# Editing a helical minibinder against an HNH endonuclease

A phenylalanine on a loop was the most distinctive residue of this site, an HNH endonuclease surface from Blastococcus that mixed hydrophobic side chains with arginines. The target sequence may represent just one domain of the protein. The binder had 66 residues, arranged in two helices.

Target: MPADVRQLVIDRDGHACRRCGAPLPGGRGGSVHHRIPRGMGGTSWAGIHSPALLVLLCGDGTTGCHGHLEANRSAALRLGWLLSRHLFGIDPSDIPLRWDDRPARVYLHHDGTVTHDRPASGSGQ

Starting binder: QLEEEEEEFKKILKKVKKQFKEFLEENKDSDDEEKREEIMASFEYIKEVFGERIEEARRRRRRRRR

Predicted starting complex, target first:
């Protein structure tokens, strides 16, 4: 992963785990998770380091929120933390991250910005 | 422009439903239950997301008329 993309994601995610909020100053204690699993075949998005596919999580592939998602793939897919490499023609920036204990949603964009799925009349959480 | 957003999301959802049906047919005889569960989980979420995006676009159009 290019170092400038990694740093953008750390800064975008506020030096904290996007899922649980744990502090990760400078990304320490965390890792940048790619939402599409690596593998043979499937969508070309799997090889692309776009901010829309990348999110800072505490831990690594076996620990923390990152490890939890890898150990619970179907649950992660049901909340957008993982995306299937077999669904072609779907832009990852259209698929938000969600939480199972609150209604919040976060959309990750290719330009490194984020938006929340909030009503036009209301504020966020 | 909001009308175009809704129609775009409907087209995406139609494509996703087609891909899902094709993938299930290709894998109906597979004993890889985890792969099928992952595809089901992904499709269910994508369908929910675009269904909600369509509804949201309709709400924005109603507010614009006021």
């Amino acid at each position: 992963m290019p170092a400038d993309v990694r740093q953008l994601v750390i800064d975008r995610d506020g030096h904290a785990c996007r899922r649980c909020g744990a502090p990760l100053p400078g990304g320490r204690g965390g890792s940048v998770h790619h939402r599409i699993p690596r593998g043979m075949g499937g969508t070309s998005w799997a090889g692309i380091h776009s901010p829309a596919l990348l999110v800072l999580l505490c831990g690594d592939g076996t620990t923390g929120c990152h490890g939890h998602l890898e150990a619970n793939r179907s649950a992660a897919l049901r909340l957008g933390w993982l995306l299937s490499r077999h669904l072609f023609g779907i832009d990852p920036s259209d698929i938000p991250l969600r939480w199972d204990d609150r209604p919040a949603r976060v959309y990750l964009h290719h330009d490194g910005t984020v938006t929340h799925d909030r009503p036009a009349s209301g504020s966020g959480q | 422009q909001l009308e175009e957003e809704e129609e775009e999301f409907k087209k995406i959802l139609k494509k996703v439903k087609k891909q899902f049906k094709e993938f299930l047919e290709e894998n109906k005889d597979s004993d890889d239950e985890e792969k099928r569960e992952e595809i089901m989980a992904s499709f269910e979420y994508i369908k929910e997301v675009f269904g909600e995006r369509i509804e949201e676009a309709r709400r924005r159009r109603r507010r614009r008329r006021r």

Every structure and outcome here came from computation, and none was checked by experiment. Each variant carried two binder edits and was compared with the working design, the best found up to that point. In the contacts described, residues numbered 73 and above belong to the target.

## 1. Positions 48 and 63

The first variant, E48->Q with R63->Y, was predicted to weaken binding. On the binder's second helix, E48 had formed a salt bridge with target R98, and neutral glutamine found no steady partner. Position 63 had no stable contact before or after, so the missing charge pair seemed the likelier cause.

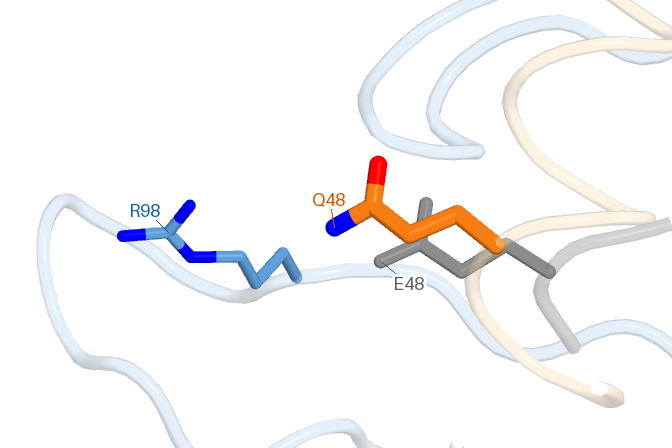
E48->Q near R98, with the old side chain in gray, the new one in orange and target residues in blue. The close-ups each come from a single predicted structure, whose polar contacts are dashed; the text goes by what most predictions agree on, which may be fewer bonds.

## 2. Positions 45 and 56

Y45->E with E56->D brought a large predicted loss. Binder Y45, midway along the second helix, had rested against target R78, L79, G80, I95 and R98 and hydrogen-bonded to the P96 backbone. Glutamate still touched R78 and paired with R98, but a salt bridge apparently could not replace that broad ring contact. D56 had no steady partner.

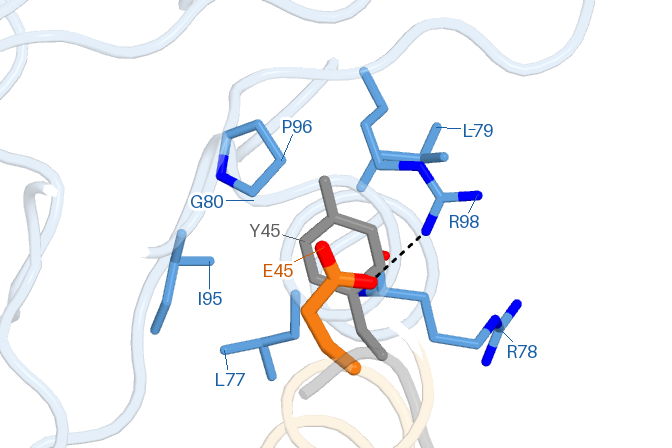
Y45->E among target R78, L79, G80, I95, P96 and R98.

## 3. Positions 38 and 56

With E38->F and E56->Y, predicted affinity decreased sharply. Early in the second helix, E38 had lain against target R73 and L77 and formed a salt bridge with R73, which phenylalanine cannot do. The variant's placement on the target was too uncertain to show what either new ring did.

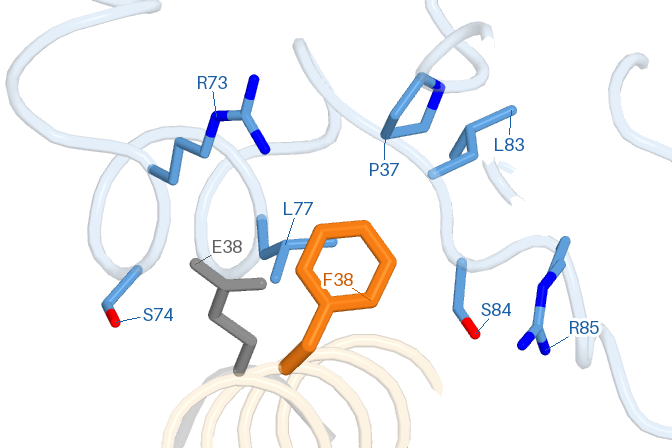
E38->F beside target R73, S74 and L77.

## 4. Positions 16 and 37

The pair V16->G and E37->L was predicted to be damaging. V16, on the first helix, had leaned on target I90, whereas glycine only grazed F88. Leucine gave up E37's contact with S74 and its salt bridge to R78. Either change could have mattered, and glycine also tends to destabilize helices.

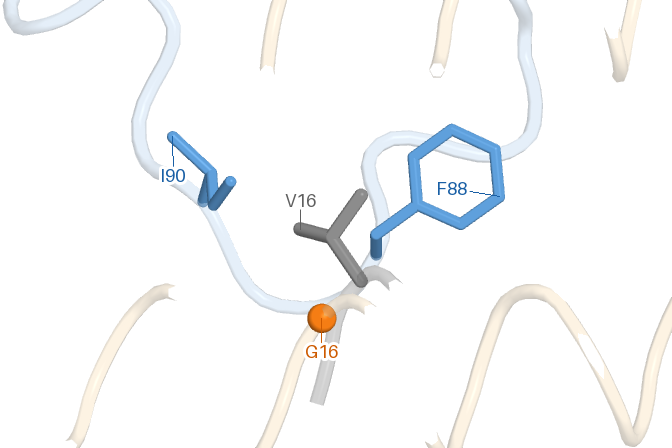
V16->G near target F88 and I90.

## 5. Positions 52 and 53

Swapping neighboring charges through E52->R and R53->E gave a predicted loss. Binder E52 had paired with target R98 and R105, while the new arginine put a positive charge near R105. E53 traded a hydrogen bond to the D94 backbone for one to Y107. The E48 bridge to R98 also disappeared, suggesting that this arginine patch preferred acidic partners.

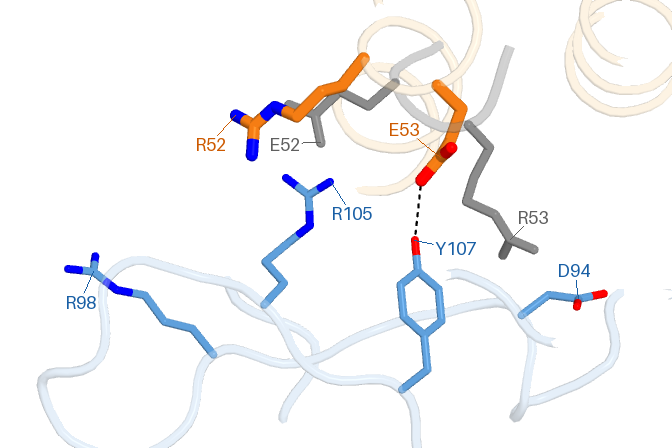
E52->R and R53->E near target D94, R98, R105 and Y107.

## 6. Positions 49 and 52

V49->G together with E52->P was predicted to weaken binding severely, and the complex could not be modelled reliably. The edits removed the valine that had touched target P96 and the glutamate that had paired with R98 and R105. Placing glycine and proline about a turn apart may also have disrupted the second helix.

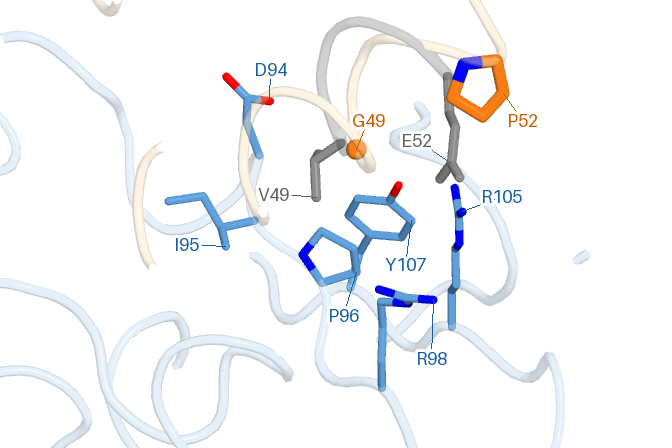
V49->G and E52->P beside target I95, P96, R98 and R105.

## 7. Positions 48 and 63

Predicted affinity decreased with E48->T and R63->Q. Like glutamine before it, threonine lost the salt bridge to target R98, while position 63 again made no lasting contact. Two different neutral replacements had now pointed toward a need for negative charge at binder position 48.

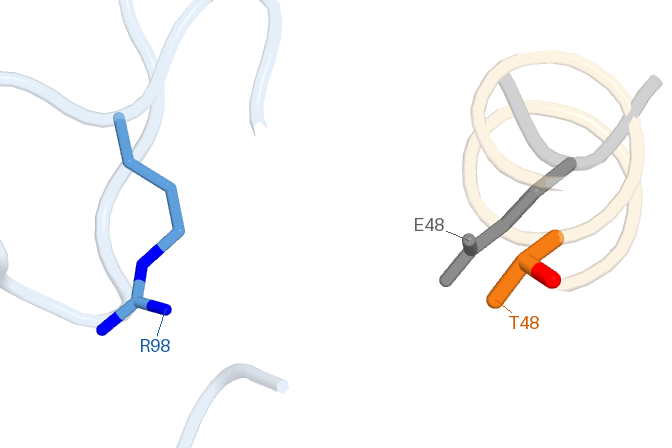
E48->T near target R98.

## 8. Positions 37 and 63

E37->Q with R63->S was predicted to be tolerated, with essentially no change, and the starting binder remained the working design. Q37 lost the bridge to target R78 and only brushed S74, so that bridge looked dispensable. S63 had no steady partner. Losing R63 at no apparent cost also supported position 48 as the source of the losses in variants 1 and 7.

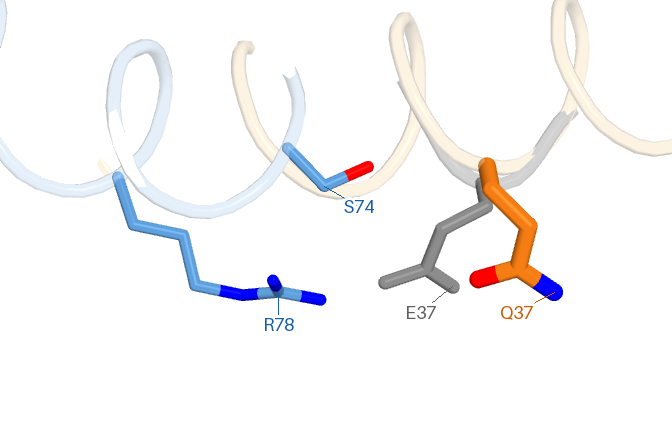
E37->Q beside target S74 and R78.

## 9. Positions 50 and 56

The combination of F50->Y and E56->D was predicted to strengthen binding. On the second helix, F50 had contacted target D94 and I95, while tyrosine settled against I90. The shorter D56 no longer held its negative charge close to target D117, plausibly easing repulsion. Elsewhere, binder F43 reached F88, and R53 hydrogen-bonded to Y107.

Neither edit could be credited alone, and E56->D had also appeared in the large predicted loss of variant 2. Both were carried into the new working design.

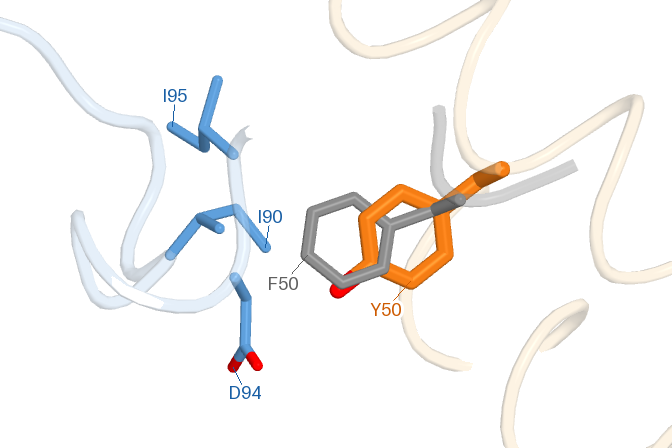
F50->Y among target I90, D94 and I95.

## 10. Positions 19 and 46

Q19->E with I46->P produced a predicted gain, and both edits joined the working design. The binder shifted on the target. On the first helix, Q19 had rested on target F88, whereas glutamate lay against L87 and F88 and hydrogen-bonded to the backbone of F88 and G89. A carboxylate is well suited to accepting such bonds from a loop's amides.

On the second helix, I46 had touched F88 and I90, while proline touched I90 and I95. Proline usually strains a helix, but here its compact ring may have suited the new seating, which also brought binder V16 against L87 and G89. The two edits' contributions could not be separated.

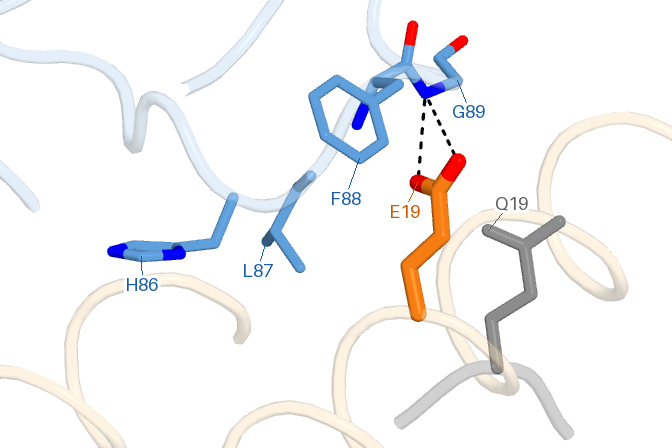
Q19->E along target H86, L87, F88 and G89.

## 11. Positions 23 and 57

F23->K and A57->L were together predicted to be highly damaging. The first helix's F23 had lain against target H86, and lysine made no steady contact. Binder V16 and E19 also lost their hold on L87. Position 57 had no stable partner in either form, so the ring may have been helping to seat the first helix.

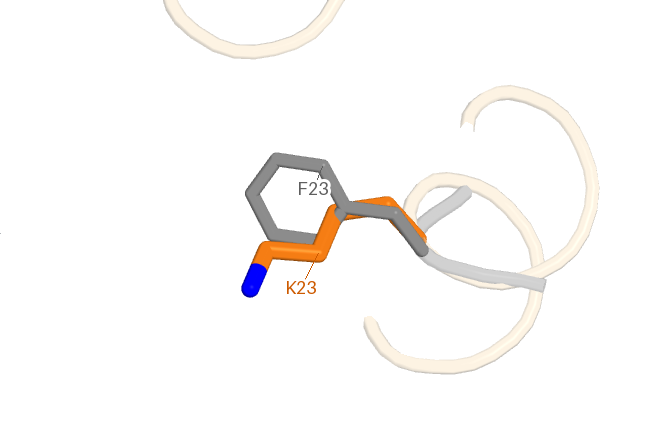
F23->K, with the old binder laid onto the new pose and no target residue near enough to draw.

## 12. Positions 15 and 37

A large predicted loss followed K15->H with E37->L. K15, on the first helix, had touched target G89, and E37 had paired with R78. No dependable binding geometry emerged. Since glutamine had been tolerated at 37, the missing salt bridge alone was a poor explanation, leaving leucine's nonpolar character or the histidine as possibilities.

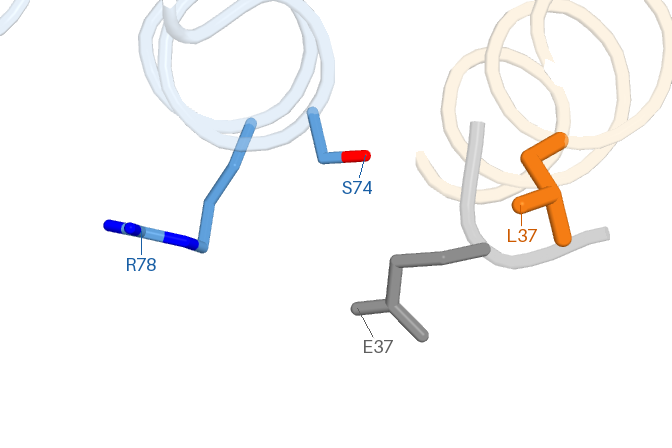
E37->L near target S74 and R78.

## 13. Positions 23 and 46

Predicted affinity decreased steeply for F23->K with P46->V. This time lysine did reach target H86, but valine scarcely met I90 and I95, where proline had nestled. The binder moved, and V16 and E19 again left L87. Both lysine variants had thus disturbed the same loop contacts, although the valine may have contributed here.

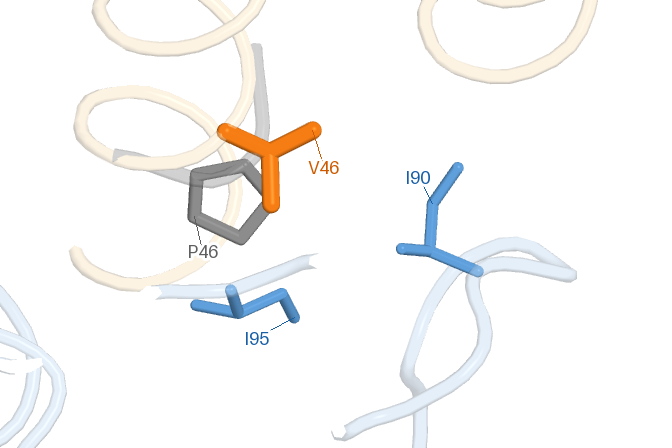
P46->V beside target I90 and I95.

## 14. Positions 31 and 41

The variant with D31->A and A41->I was predicted to weaken binding greatly. Position 31, in the binder's connecting loop, had no steady contact either way. I41 met the same target residues as alanine had, S74, L77 and R78, but the binder shifted and V16 lost L87, G89 and I90. Extra bulk against the target helix probably displaced the binder.

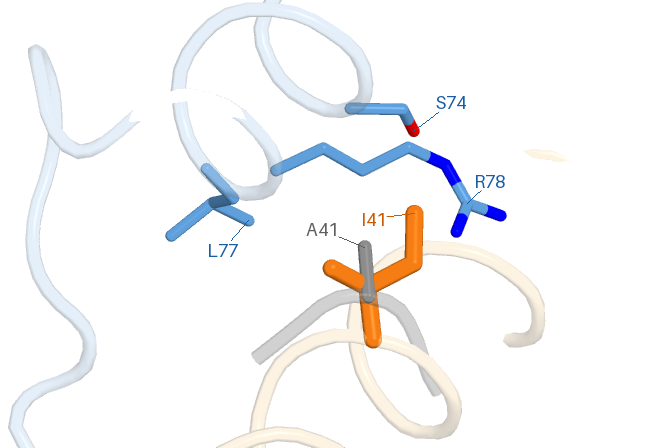
A41->I against target S74, L77 and R78.

## 15. Positions 12 and 45

I12->R with Y45->F gave a large predicted loss, with no trustworthy placement on the target. The first helix's I12 had only skimmed target G89 and D94. Phenylalanine kept the ring of Y45 but lacked its hydroxyl, the likely donor to the P96 backbone. That bond may have mattered, though the new arginine could also have been responsible.

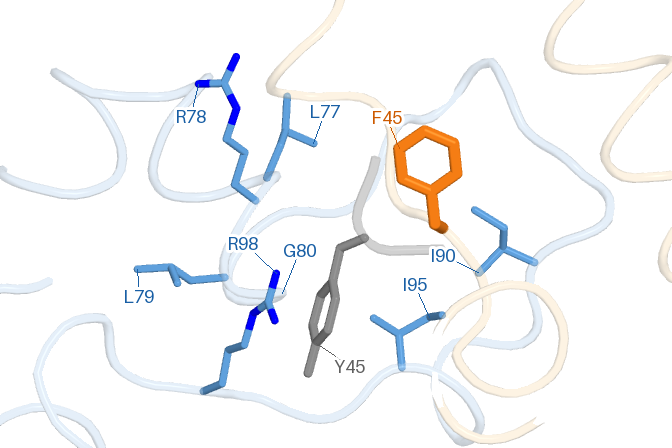
Y45->F near target R78, L79, G80, I95 and R98, with the variant laid onto the earlier design's pose.

## 16. Positions 44 and 49

Combining E44->I with V49->S was predicted to be severely damaging. Binder E44 had lain along target R78 and formed a salt bridge with it, while V49 had touched I95. The edits put a nonpolar group where a charge had paired and a polar group where a hydrophobic one had fitted. The resulting complex was too uncertain to apportion the loss.

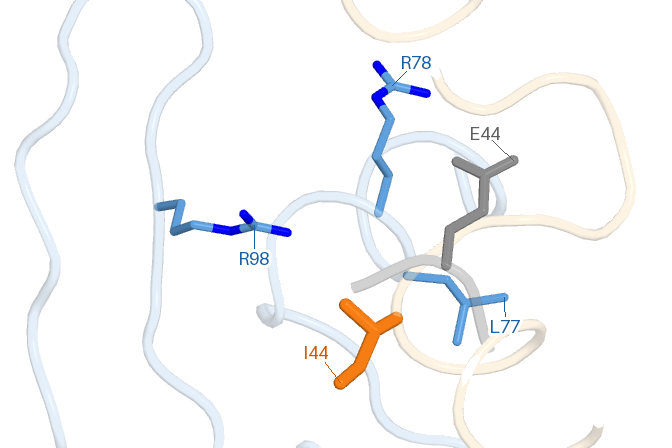
E44->I near target L77, R78 and R98.

## 17. Positions 19 and 52

With E19->Q and E52->D, predicted affinity decreased markedly. Glutamine lost the backbone bonds to target F88 and G89, bonding instead to H86 as the binder shifted. Aspartate kept the charge at 52 but lost the bridge to R105, presumably for lack of reach. Both changes were chemically modest, and either might have driven the result.

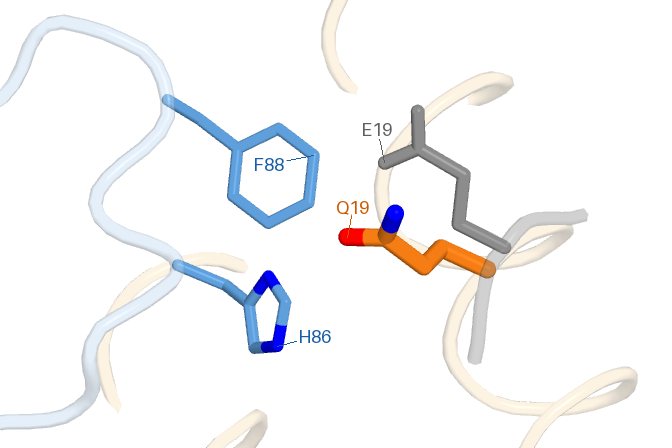
E19->Q near target H86 and F88, with the old binder laid onto the new pose.

## 18. Positions 23 and 37

F23->Y with E37->Q left predicted affinity about unchanged, and neither edit was kept. Tyrosine rested on target H86 as phenylalanine had, and Q37 replaced the salt bridge to R78 with a hydrogen bond. An aromatic ring at 23 and a polar side chain at 37 appeared sufficient.

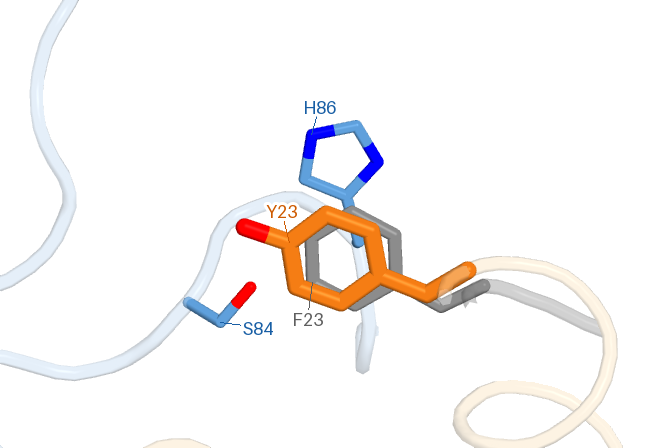
F23->Y beside target S84 and H86.

## 19. Positions 41 and 45

A41->I with Y45->V resulted in a large predicted loss. Valine retained only target I95 from the tyrosine's broad footprint and lost the bond to P96. I41 again met S74, L77 and R78, and the binder again shifted, taking V16 away from L87, G89 and I90. That repeat of variant 14 suggested crowding at 41.

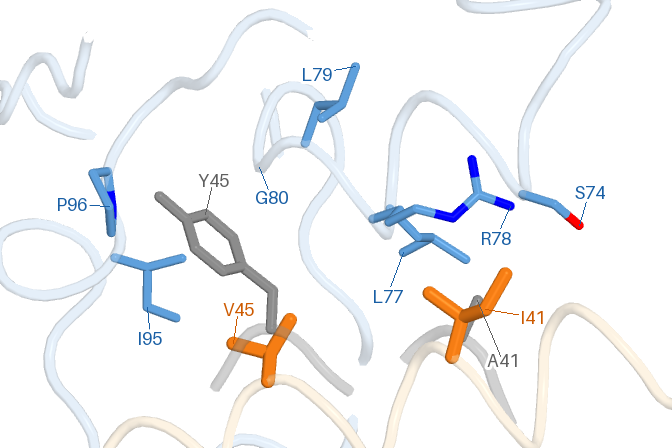
A41->I and Y45->V among target S74, L77, R78, I95 and P96.

## The resulting design

The best design overall was variant 10, carrying Q19->E, I46->P, F50->Y and E56->D. It showed a large predicted gain over the start, and its interface was modelled with confidence.

Final binder: QLEEEEEEFKKILKKVKKEFKEFLEENKDSDDEEKREEIMASFEYPKEVYGERIEDARRRRRRRRR

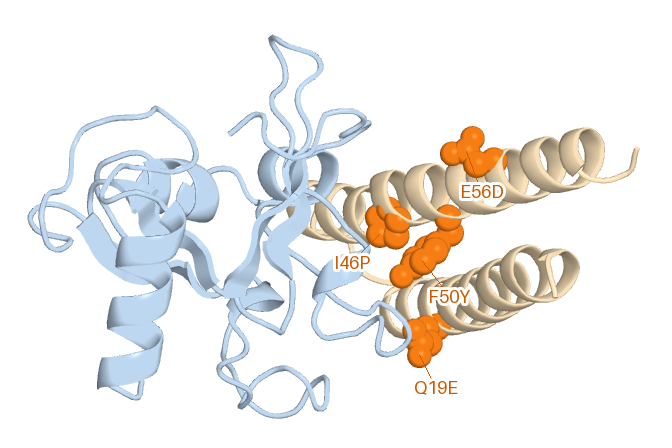
The whole final complex, with the target in pale blue, the binder in pale orange and side chains that differ from the start as orange spheres.

## What the predictions favored

Because edits came in pairs, these preferences remained inferences. At the center, the predictions favored tyrosine at binder position 45, spanning target R78 to G80, I95, P96 and R98 and bonding to the P96 backbone. Around it they favored small alanine at 41 against the target helix, and compact, nonpolar P46 and V49 against I95. Y50 completed this patch, in the final model touching I95 and hydrogen-bonding to D94.

Along the target loop from H86 to I90, the favored binder residues were hydrophobic V16, glutamate at 19 for the backbone bonds, and phenylalanine or tyrosine at 23 against H86.

Facing the target's arginines, the predictions favored glutamates: E38 for R73, E44 for R78, E48 for R98 and R105, and E52 for R105. Position 37 was more forgiving and accepted glutamine.

The changes to avoid, on these predictions, were added bulk at 41, replacement of Y45, lysine at 23, leucine at 37, glycine at 16, glycine or serine at 49, and neutralizing, reversing or shortening the acids at 38, 44, 48 and 52.